A nanobody against a Bacteroidales nucleotidyltransferase domain

The starting design is a nanobody that meets its target, a nucleotidyltransferase domain-containing protein from Bacteroidales, with all three CDR loops and part of its framework. All structures and effects described here come from computation, not from experiment.

The target sequence is: MALFSAMQKYLASIPVLRAWVFGSFARGEETPGSDLDLLVDYDPSSNVSLLDIIRYKKKLEIVIGRDVDLVENGYLKPFAVPSADRDKYLVYER

The starting nanobody is: DVQLQASGGGSVQAGGSLRLSCVASQNIEDFLSLGWYRQVPGSQRERVALIVFEFTRYAGSVEGRFTISRDNAKNSIYLQMNNLKPEDSAVYYCRASGVNEYWGQGTQVTVSS

The predicted pose of the binder on its target:
């Protein structure tokens, strides 16, 4: 299955409303060792736990074939917000 | 091992157009990022246009003039370059990135005033 389609299919199976790529991949600066940085909006009615997020991250890493940094929108550290807002682009929307 | 073969470069006068092609030896849907970069001797390689997953992004200096596209059936990536300017002269390299990173051999674009 194509990598983009596989990612879309998995995200559709969990309570994610939107996802963006940001960071080095969004800028085309990634190296083979770079994480894929994903910013996500979870469905607020779904009561997503920390354990759920860990599971989602691990499953995404299997689907994508590299380490994933899965960050909830609004939970980026303050110093990272300006660059993420500049670089991000939407890759999934329910 | 993935091979990328770039072509379509050449000489053109300012205001002209060129279309670059890059053919991959494997399915380009297996890559996270596809793109075109360019380099002038003595300078760092500059990002020109990207497709990350299915979404495009351009350097500000080429936005509105260049279009990146892909044909998954032909395992090919394209760069349509319109309204070319002398400052667009460079060697253009295609890149495919996922688990690993692969580069084409480059194709020279020369724009005369």
């Amino acid at each position: 299955m194509a990598l983009f389609s596989a990612m879309q299919k998995y995200l559709a199976s969990i309570p994610v409303l939107r996802a963006w790529v940001f960071g080095s991949f969004a800028r085309g600066e990634e190296t083979p060792g770079s994480d894929l940085d994903l910013l996500v909006d979870y469905d607020p009615s779904s009561n997503v736990s920390l354990l759920d997020i860990i599971r989602y991250k691990k499953k995404l890493e299997i689907v994508i074939g590299r380490d994933v940094d899965l960050v909830e929108n609004g939970y980026l550290k303050p110093f990272a917000v300006p660059s993420a807002d500049r670089d991000k682009y939407l890759v999934y929307e329910r | 091992d993935v091979q990328l073969q770039a072509s379509g470069g050449g000489s053109v006068q300012a205001g002209g157009s060129l279309r670059l092609s890059c053919v991959a030896s494997q399915n380009i849907e297996d890559f996270l990022s596809l793109g075109w970069y360019r380099q002038v001797p003595g300078s760092q390689r500059e990002r020109v246009a990207l497709i990350v997953f299915e979404f495009t992004r351009y350097a500000g200096s080429v936005e509105g003039r260049f279009t990146i596209s892909r044909d998954n059936a032909k395992n090919s990536i394209y760069l349509q370059m319109n309204n070319l300017k002398p400052e667009d002269s460079a060697v253009y390299y295609c890149r495919a990135s996922g688990v690993n990173e692969y580069w084409g051999q480059g194709t020279q674009v020369t724009v005369s005033s």

Numbering is sequential along each chain rather than by an antibody scheme. In CDR2, the binder's F53 settles among target F4, M7, V21, L36 and V91, while L32 of CDR1 lies against target L3, F25, I64 and R66. Beside this largely hydrophobic area, the binder's R47 hydrogen-bonds to the backbone of target R27, and its R95 forms a salt bridge with target E30. Each variant is compared with the baseline, the best design so far, and swaps always refer to the binder.

The first swap, R57M, removes a CDR2 arginine that hydrogen-bonds to the backbone of target A26 and D87 and rests against D87 and Y89. It is predicted to be damaging. No reliable pose emerges, perhaps because this design depends on hydrogen bonds that a methionine side chain cannot supply.

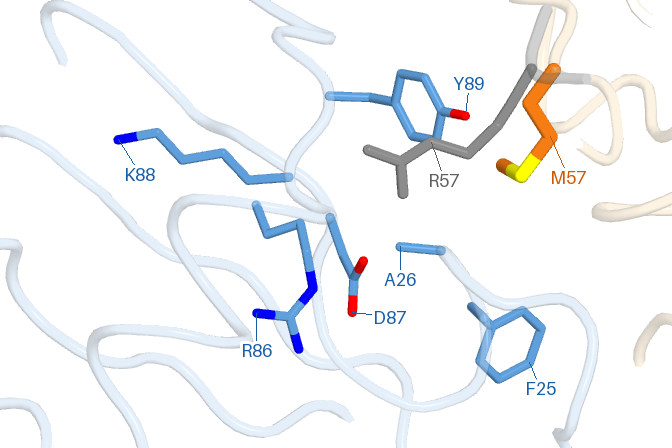
R57M near target A26, D87 and Y89, with the old side chain gray, the new one orange and target residues blue. Throughout, dashed lines are the polar contacts of just the one model drawn; the description keeps to bonds found in a majority of the models.

E29R and V99A alter peripheral residues: binder E29 grazes target A2 and L3, and V99 grazes target P32, G65 and R66. The pair is predicted to be tolerated, with no clear gain. R29 contacts target A2 and hydrogen-bonds to L3 and S5, while A99 stays marginal. Exposed hydrogen bonds compete with water, which may explain the lack of benefit.

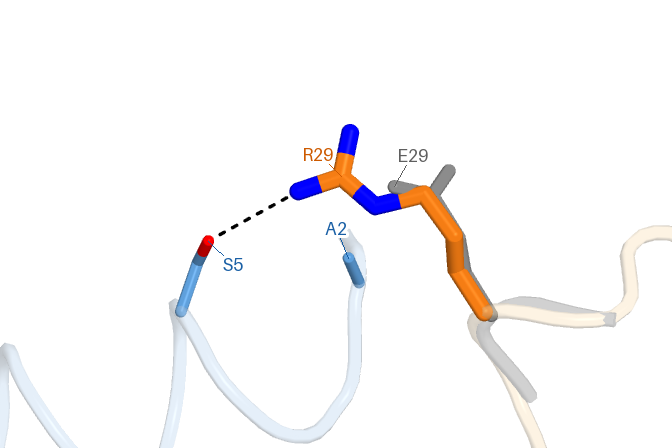
E29R beside target A2 and S5.

The next variant combines E54I, S97L and V99Q. Beforehand, E54 lies against target F4, S97 hydrogen-bonds to target E30, and V99 is at the fringe. The variant is predicted to bind more tightly and becomes the baseline. I54 keeps the F4 contact, L97 spreads across target F25, E30, T31 and P32, and Q99 touches little. Better nonpolar coverage plausibly outweighs the lost hydrogen bonds, including that from binder R57 to target D87, though no swap can take sole credit.

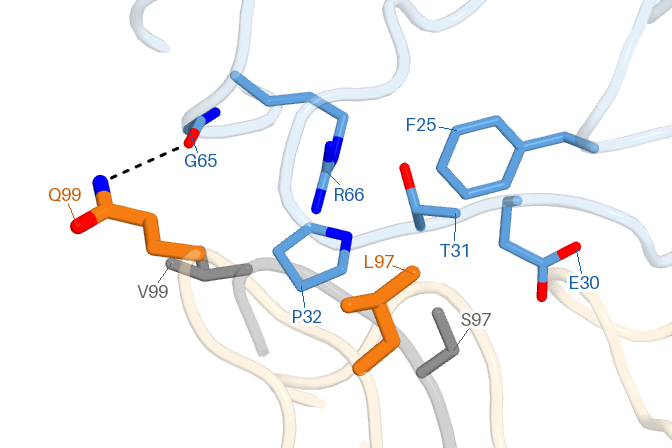
S97L and V99Q with target F25, E30, P32, G65 and R66.

I54E returns glutamate to the position beside target F4, while R57E reverses the charge of a residue now touching target R27 and bonding to the A26 backbone. Together they are predicted to be very harmful. The F4 and R27 contacts persist, but the A26 bond disappears, as does binder R47's bond to target R27. Acidic groups may sit poorly beside the F4 ring and near target D87.

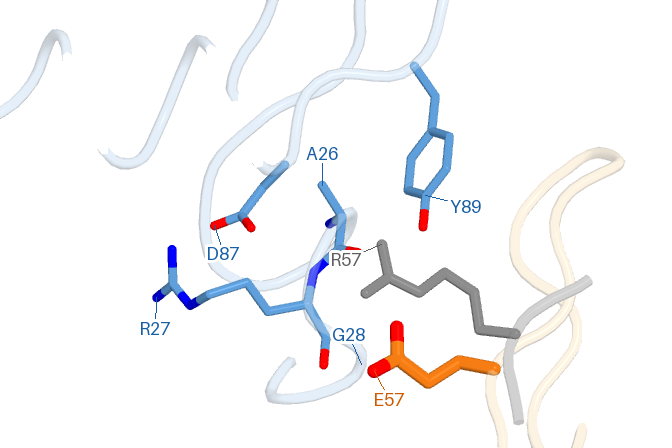
R57E among target A26, R27, D87 and Y89.

R57M now returns on the current baseline, where the arginine contacts target A26 and R27. Here it is predicted to be advantageous, and it is carried forward. M57 rests against target A26, and binder F55 regains a contact with target L90. With its D87 bond already gone, the arginine may have had less to offer. The same swap can fare differently as its surroundings change.

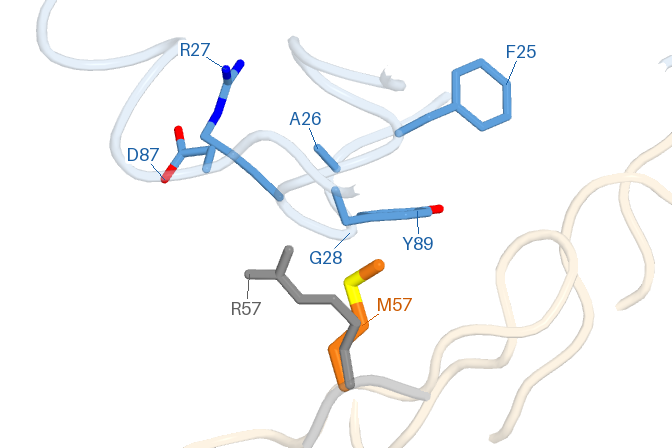
R57M near target A26, R27 and Y89.

E29L, F31L and E101I come next. Binder E29 now hydrogen-bonds to the backbone of target M1, A2 and L3, F31 skims target L3, and E101 touches target P32. The set is predicted to be severely damaging, and no dependable pose is found. Leucine cannot make glutamate's side-chain hydrogen bonds, which is one possible cause.

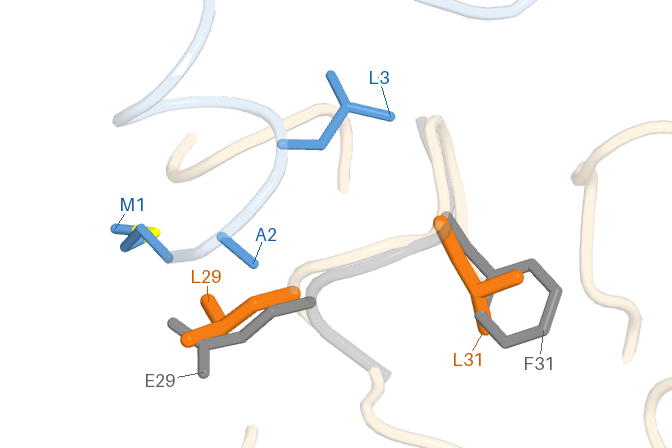
E29L and F31L near target M1, A2 and L3, with the variant laid onto the earlier design's pose.

L32S, V52L and F53I alter the hydrophobic center. L32 touches target F25, L36 and R66, V52 meets F25, and F53 nestles among L3, F4, M7, V21, L36 and I64. This variant is predicted to bind much more weakly. Its placement is uncertain, and the smaller serine and isoleucine probably leave the patch underfilled.

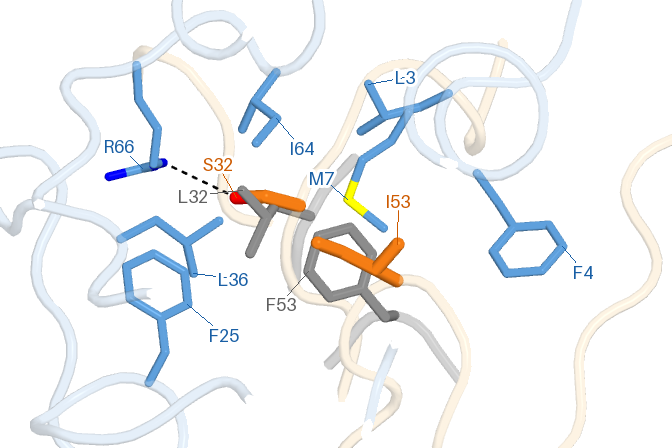
F53I and L32S among target F4, M7, F25, L36 and I64.

I54H replaces the residue against target M1 and F4, and L97G the one covering target F25 and E30 to P32. The result is predicted to be very harmful, with no settled pose. Glycine leaves no side chain to cover that surface and may loosen CDR3, although the more polar histidine could contribute.

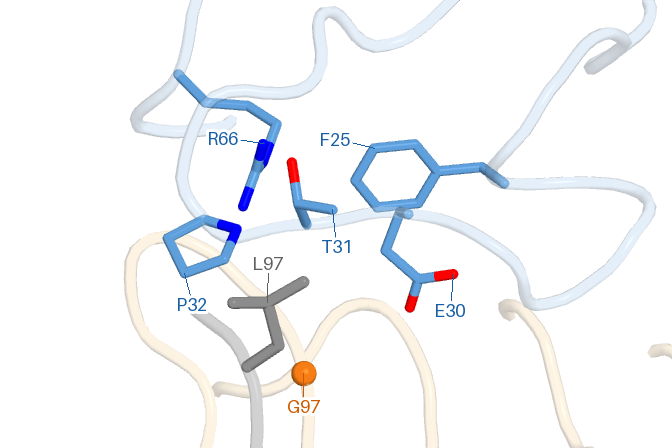
L97G beside target F25, E30, T31 and P32.

E29F and V52W put aromatic rings in place of the glutamate at the target's N-terminus and the valine against target F25. They are predicted to be highly damaging. The nanobody finds no convincing position, possibly because tryptophan overfills a space suited to valine.

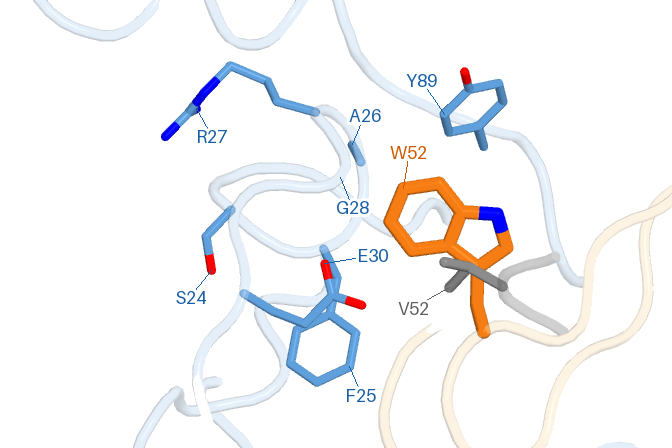
V52W near target F25, A26 and Y89.

In the variant with N27F, L32F and R95Y, the old N27 has no lasting contact, L32 meets target F25, L36 and R66, and R95 pairs with target E30. Binding is predicted to be far weaker, and the pose is unresolved. Tyrosine cannot form the salt bridge, and phenylalanine may crowd the leucine's site.

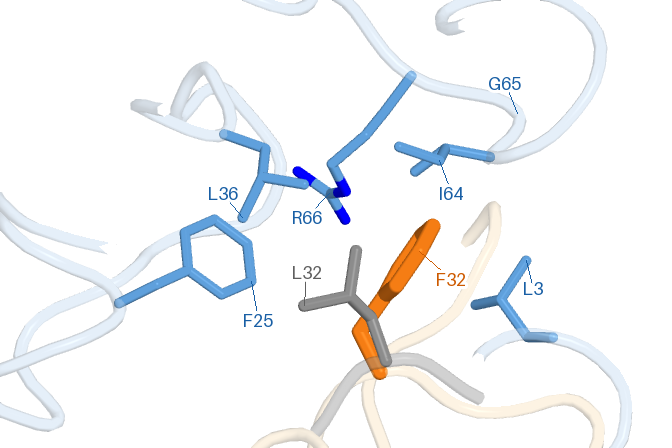
L32F among target L3, F25, L36 and R66.

R95K and G98S are subtler. R95 engages both the side chain and backbone of target E30, and G98 bonds through its backbone to target R66. The pair is predicted to be strongly harmful. The salt bridge and R66 bond survive, but the E30 backbone bond is lost, along with binder S33's contact with E30. This suggests that arginine's reach and branched tip matter beyond its charge, though serine's effect is not separated.

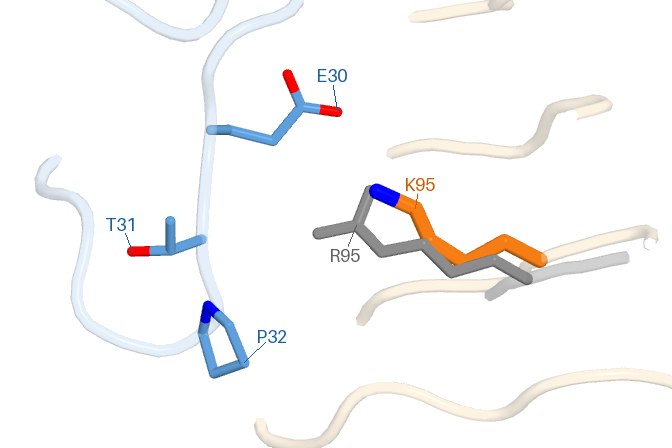
R95K with target E30, T31 and P32.

F55N and G98Y replace the ring lying along target Y89, L90 and V91 and the glycine bonded to target R66. This combination is predicted to be helpful and becomes the baseline. N55 retains only Y89, while Y98 keeps the backbone bond and reaches target L3, I64 and G65. Binder L32 and M57 also gain contacts. The tyrosine plausibly extends the hydrophobic interface, but neither swap is tested alone.

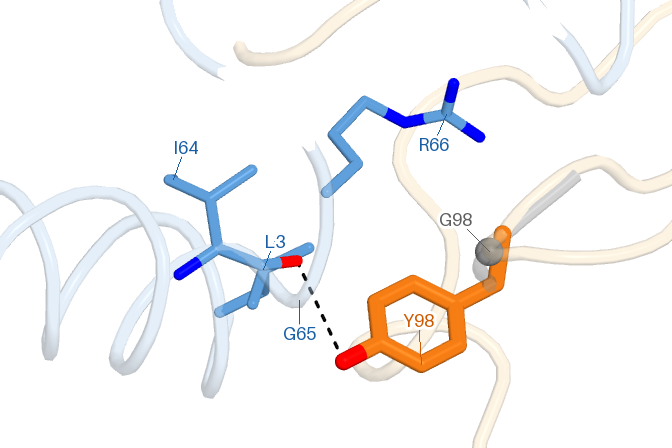
G98Y with target L3, I64, G65 and R66.

V52M, L97Q and E101G affect residues that contact target F25 and Y89, the surface from F25 to P32, and P32, respectively. They are predicted to be very damaging, leaving no trustworthy pose. Polar glutamine may cover the surface less well than leucine, and methionine may be too long for its site.

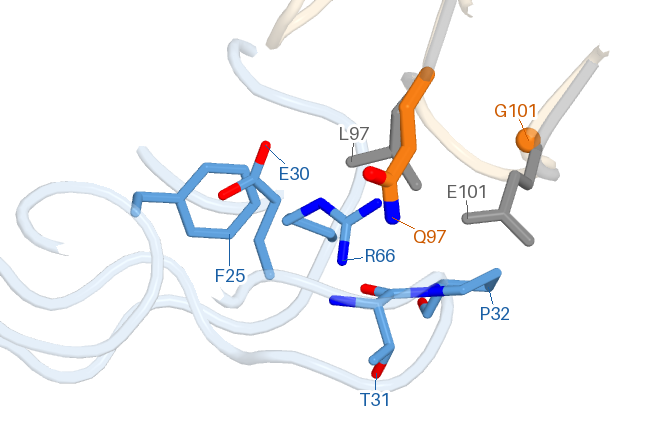
L97Q and E101G near target F25, E30 and P32, with the variant laid onto the earlier design's pose.

F31W alone enlarges a residue that only brushes target L3. The variant is predicted to bind much more weakly. W31 hardly reaches target M1, and binder D30 takes up contacts with target A2 and L3. Meanwhile, binder E29 and Y98 lose interactions with L3, and F53 loses target L36. The larger ring seems to shift CDR1, so even a residue with little contact can shape the interface.

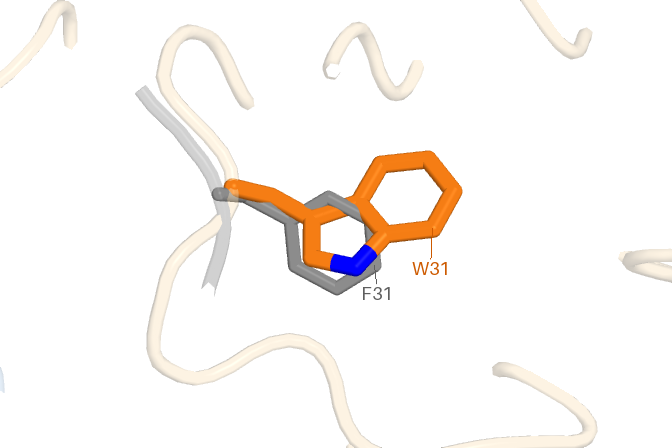
F31W, with no target residue close enough to be drawn.

F31M, S33F and Y98F change that same CDR1 residue, a serine hydrogen-bonded to target E30, and the tyrosine against target L3, I64 and G65. The trio is predicted to be severely harmful, and no clear pose results. A bulky ring in place of the serine is a likely culprit, though not an isolated one.

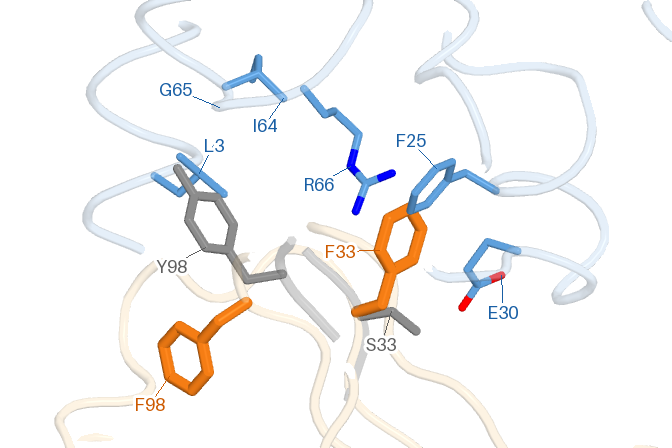
Y98F and S33F near target L3, E30 and I64, with the variant laid onto the earlier design's pose.

E29D shortens the residue at the target's N-terminus, N55F restores a ring beside target Y89, and L97R replaces the leucine over target F25 and P32. Much weaker binding is predicted, again without a credible pose. Arginine may fit poorly on this nonpolar surface, close to the like charge of target R66.

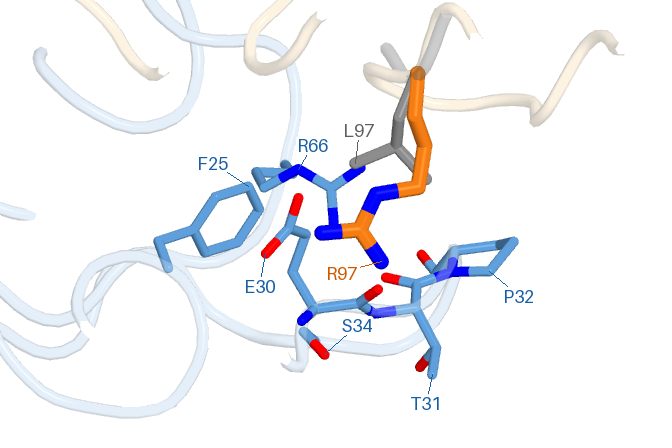
L97R near target F25, E30, P32 and R66, with the variant laid onto the earlier design's pose.

M57I exchanges the methionine against target R27 and G28 for a branched side chain. It is predicted to be harmless but no better, so the baseline stays. Isoleucine keeps the same contacts, suggesting that either nonpolar shape serves here.

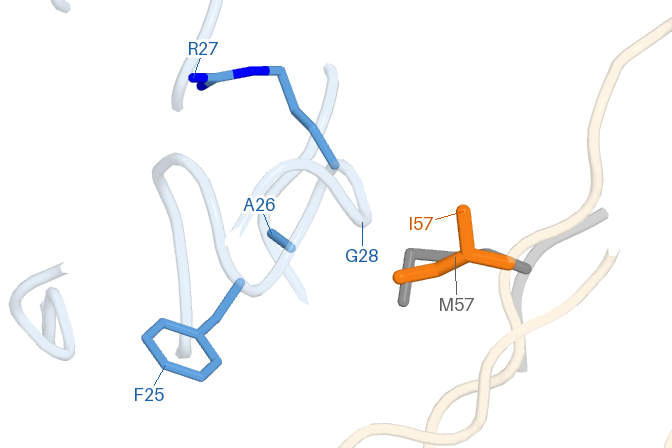
M57I beside target R27 and G28.

The best design carries E54I, F55N, R57M, S97L, G98Y and V99Q. It has a confidently modelled interface and is predicted to bind much more tightly than the start.

Its sequence is: DVQLQASGGGSVQAGGSLRLSCVASQNIEDFLSLGWYRQVPGSQRERVALIVFINTMYAGSVEGRFTISRDNAKNSIYLQMNNLKPEDSAVYYCRALYQNEYWGQGTQVTVSS

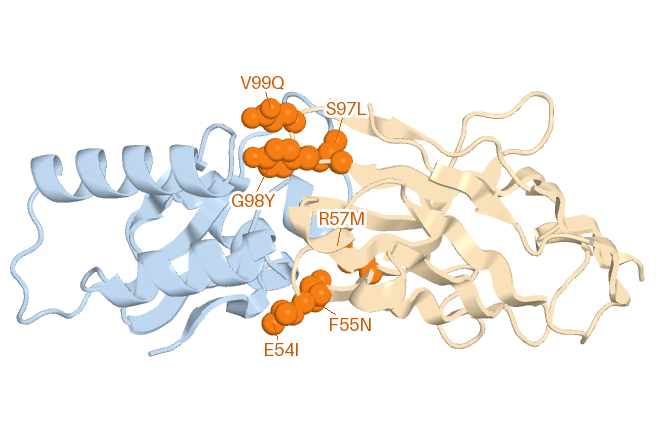
The whole final complex, with the target pale blue, the binder pale orange and side chains that differ from the start as orange spheres.

For this target, the predictions favor broad nonpolar coverage bordered by precise polar contacts. On the binder, that means F53 and I54 at the patch around target F4, compact aliphatic residues at 32 and 52 against target F25, L97 reaching target P32, and Y98 over target L3 and I64. They also favor R95 and a small polar S33 at target E30. Once the other swaps are in place, position 57 accepts methionine or isoleucine, and 55 need not be aromatic.

The predictions argue against tryptophan at 31 and, less certainly because the swaps came in groups, against shrinking 53, enlarging 33 or 52, resizing 32, placing glutamate at 54 or 57, or giving up R95, L97 or E29's hold on the target's N-terminus.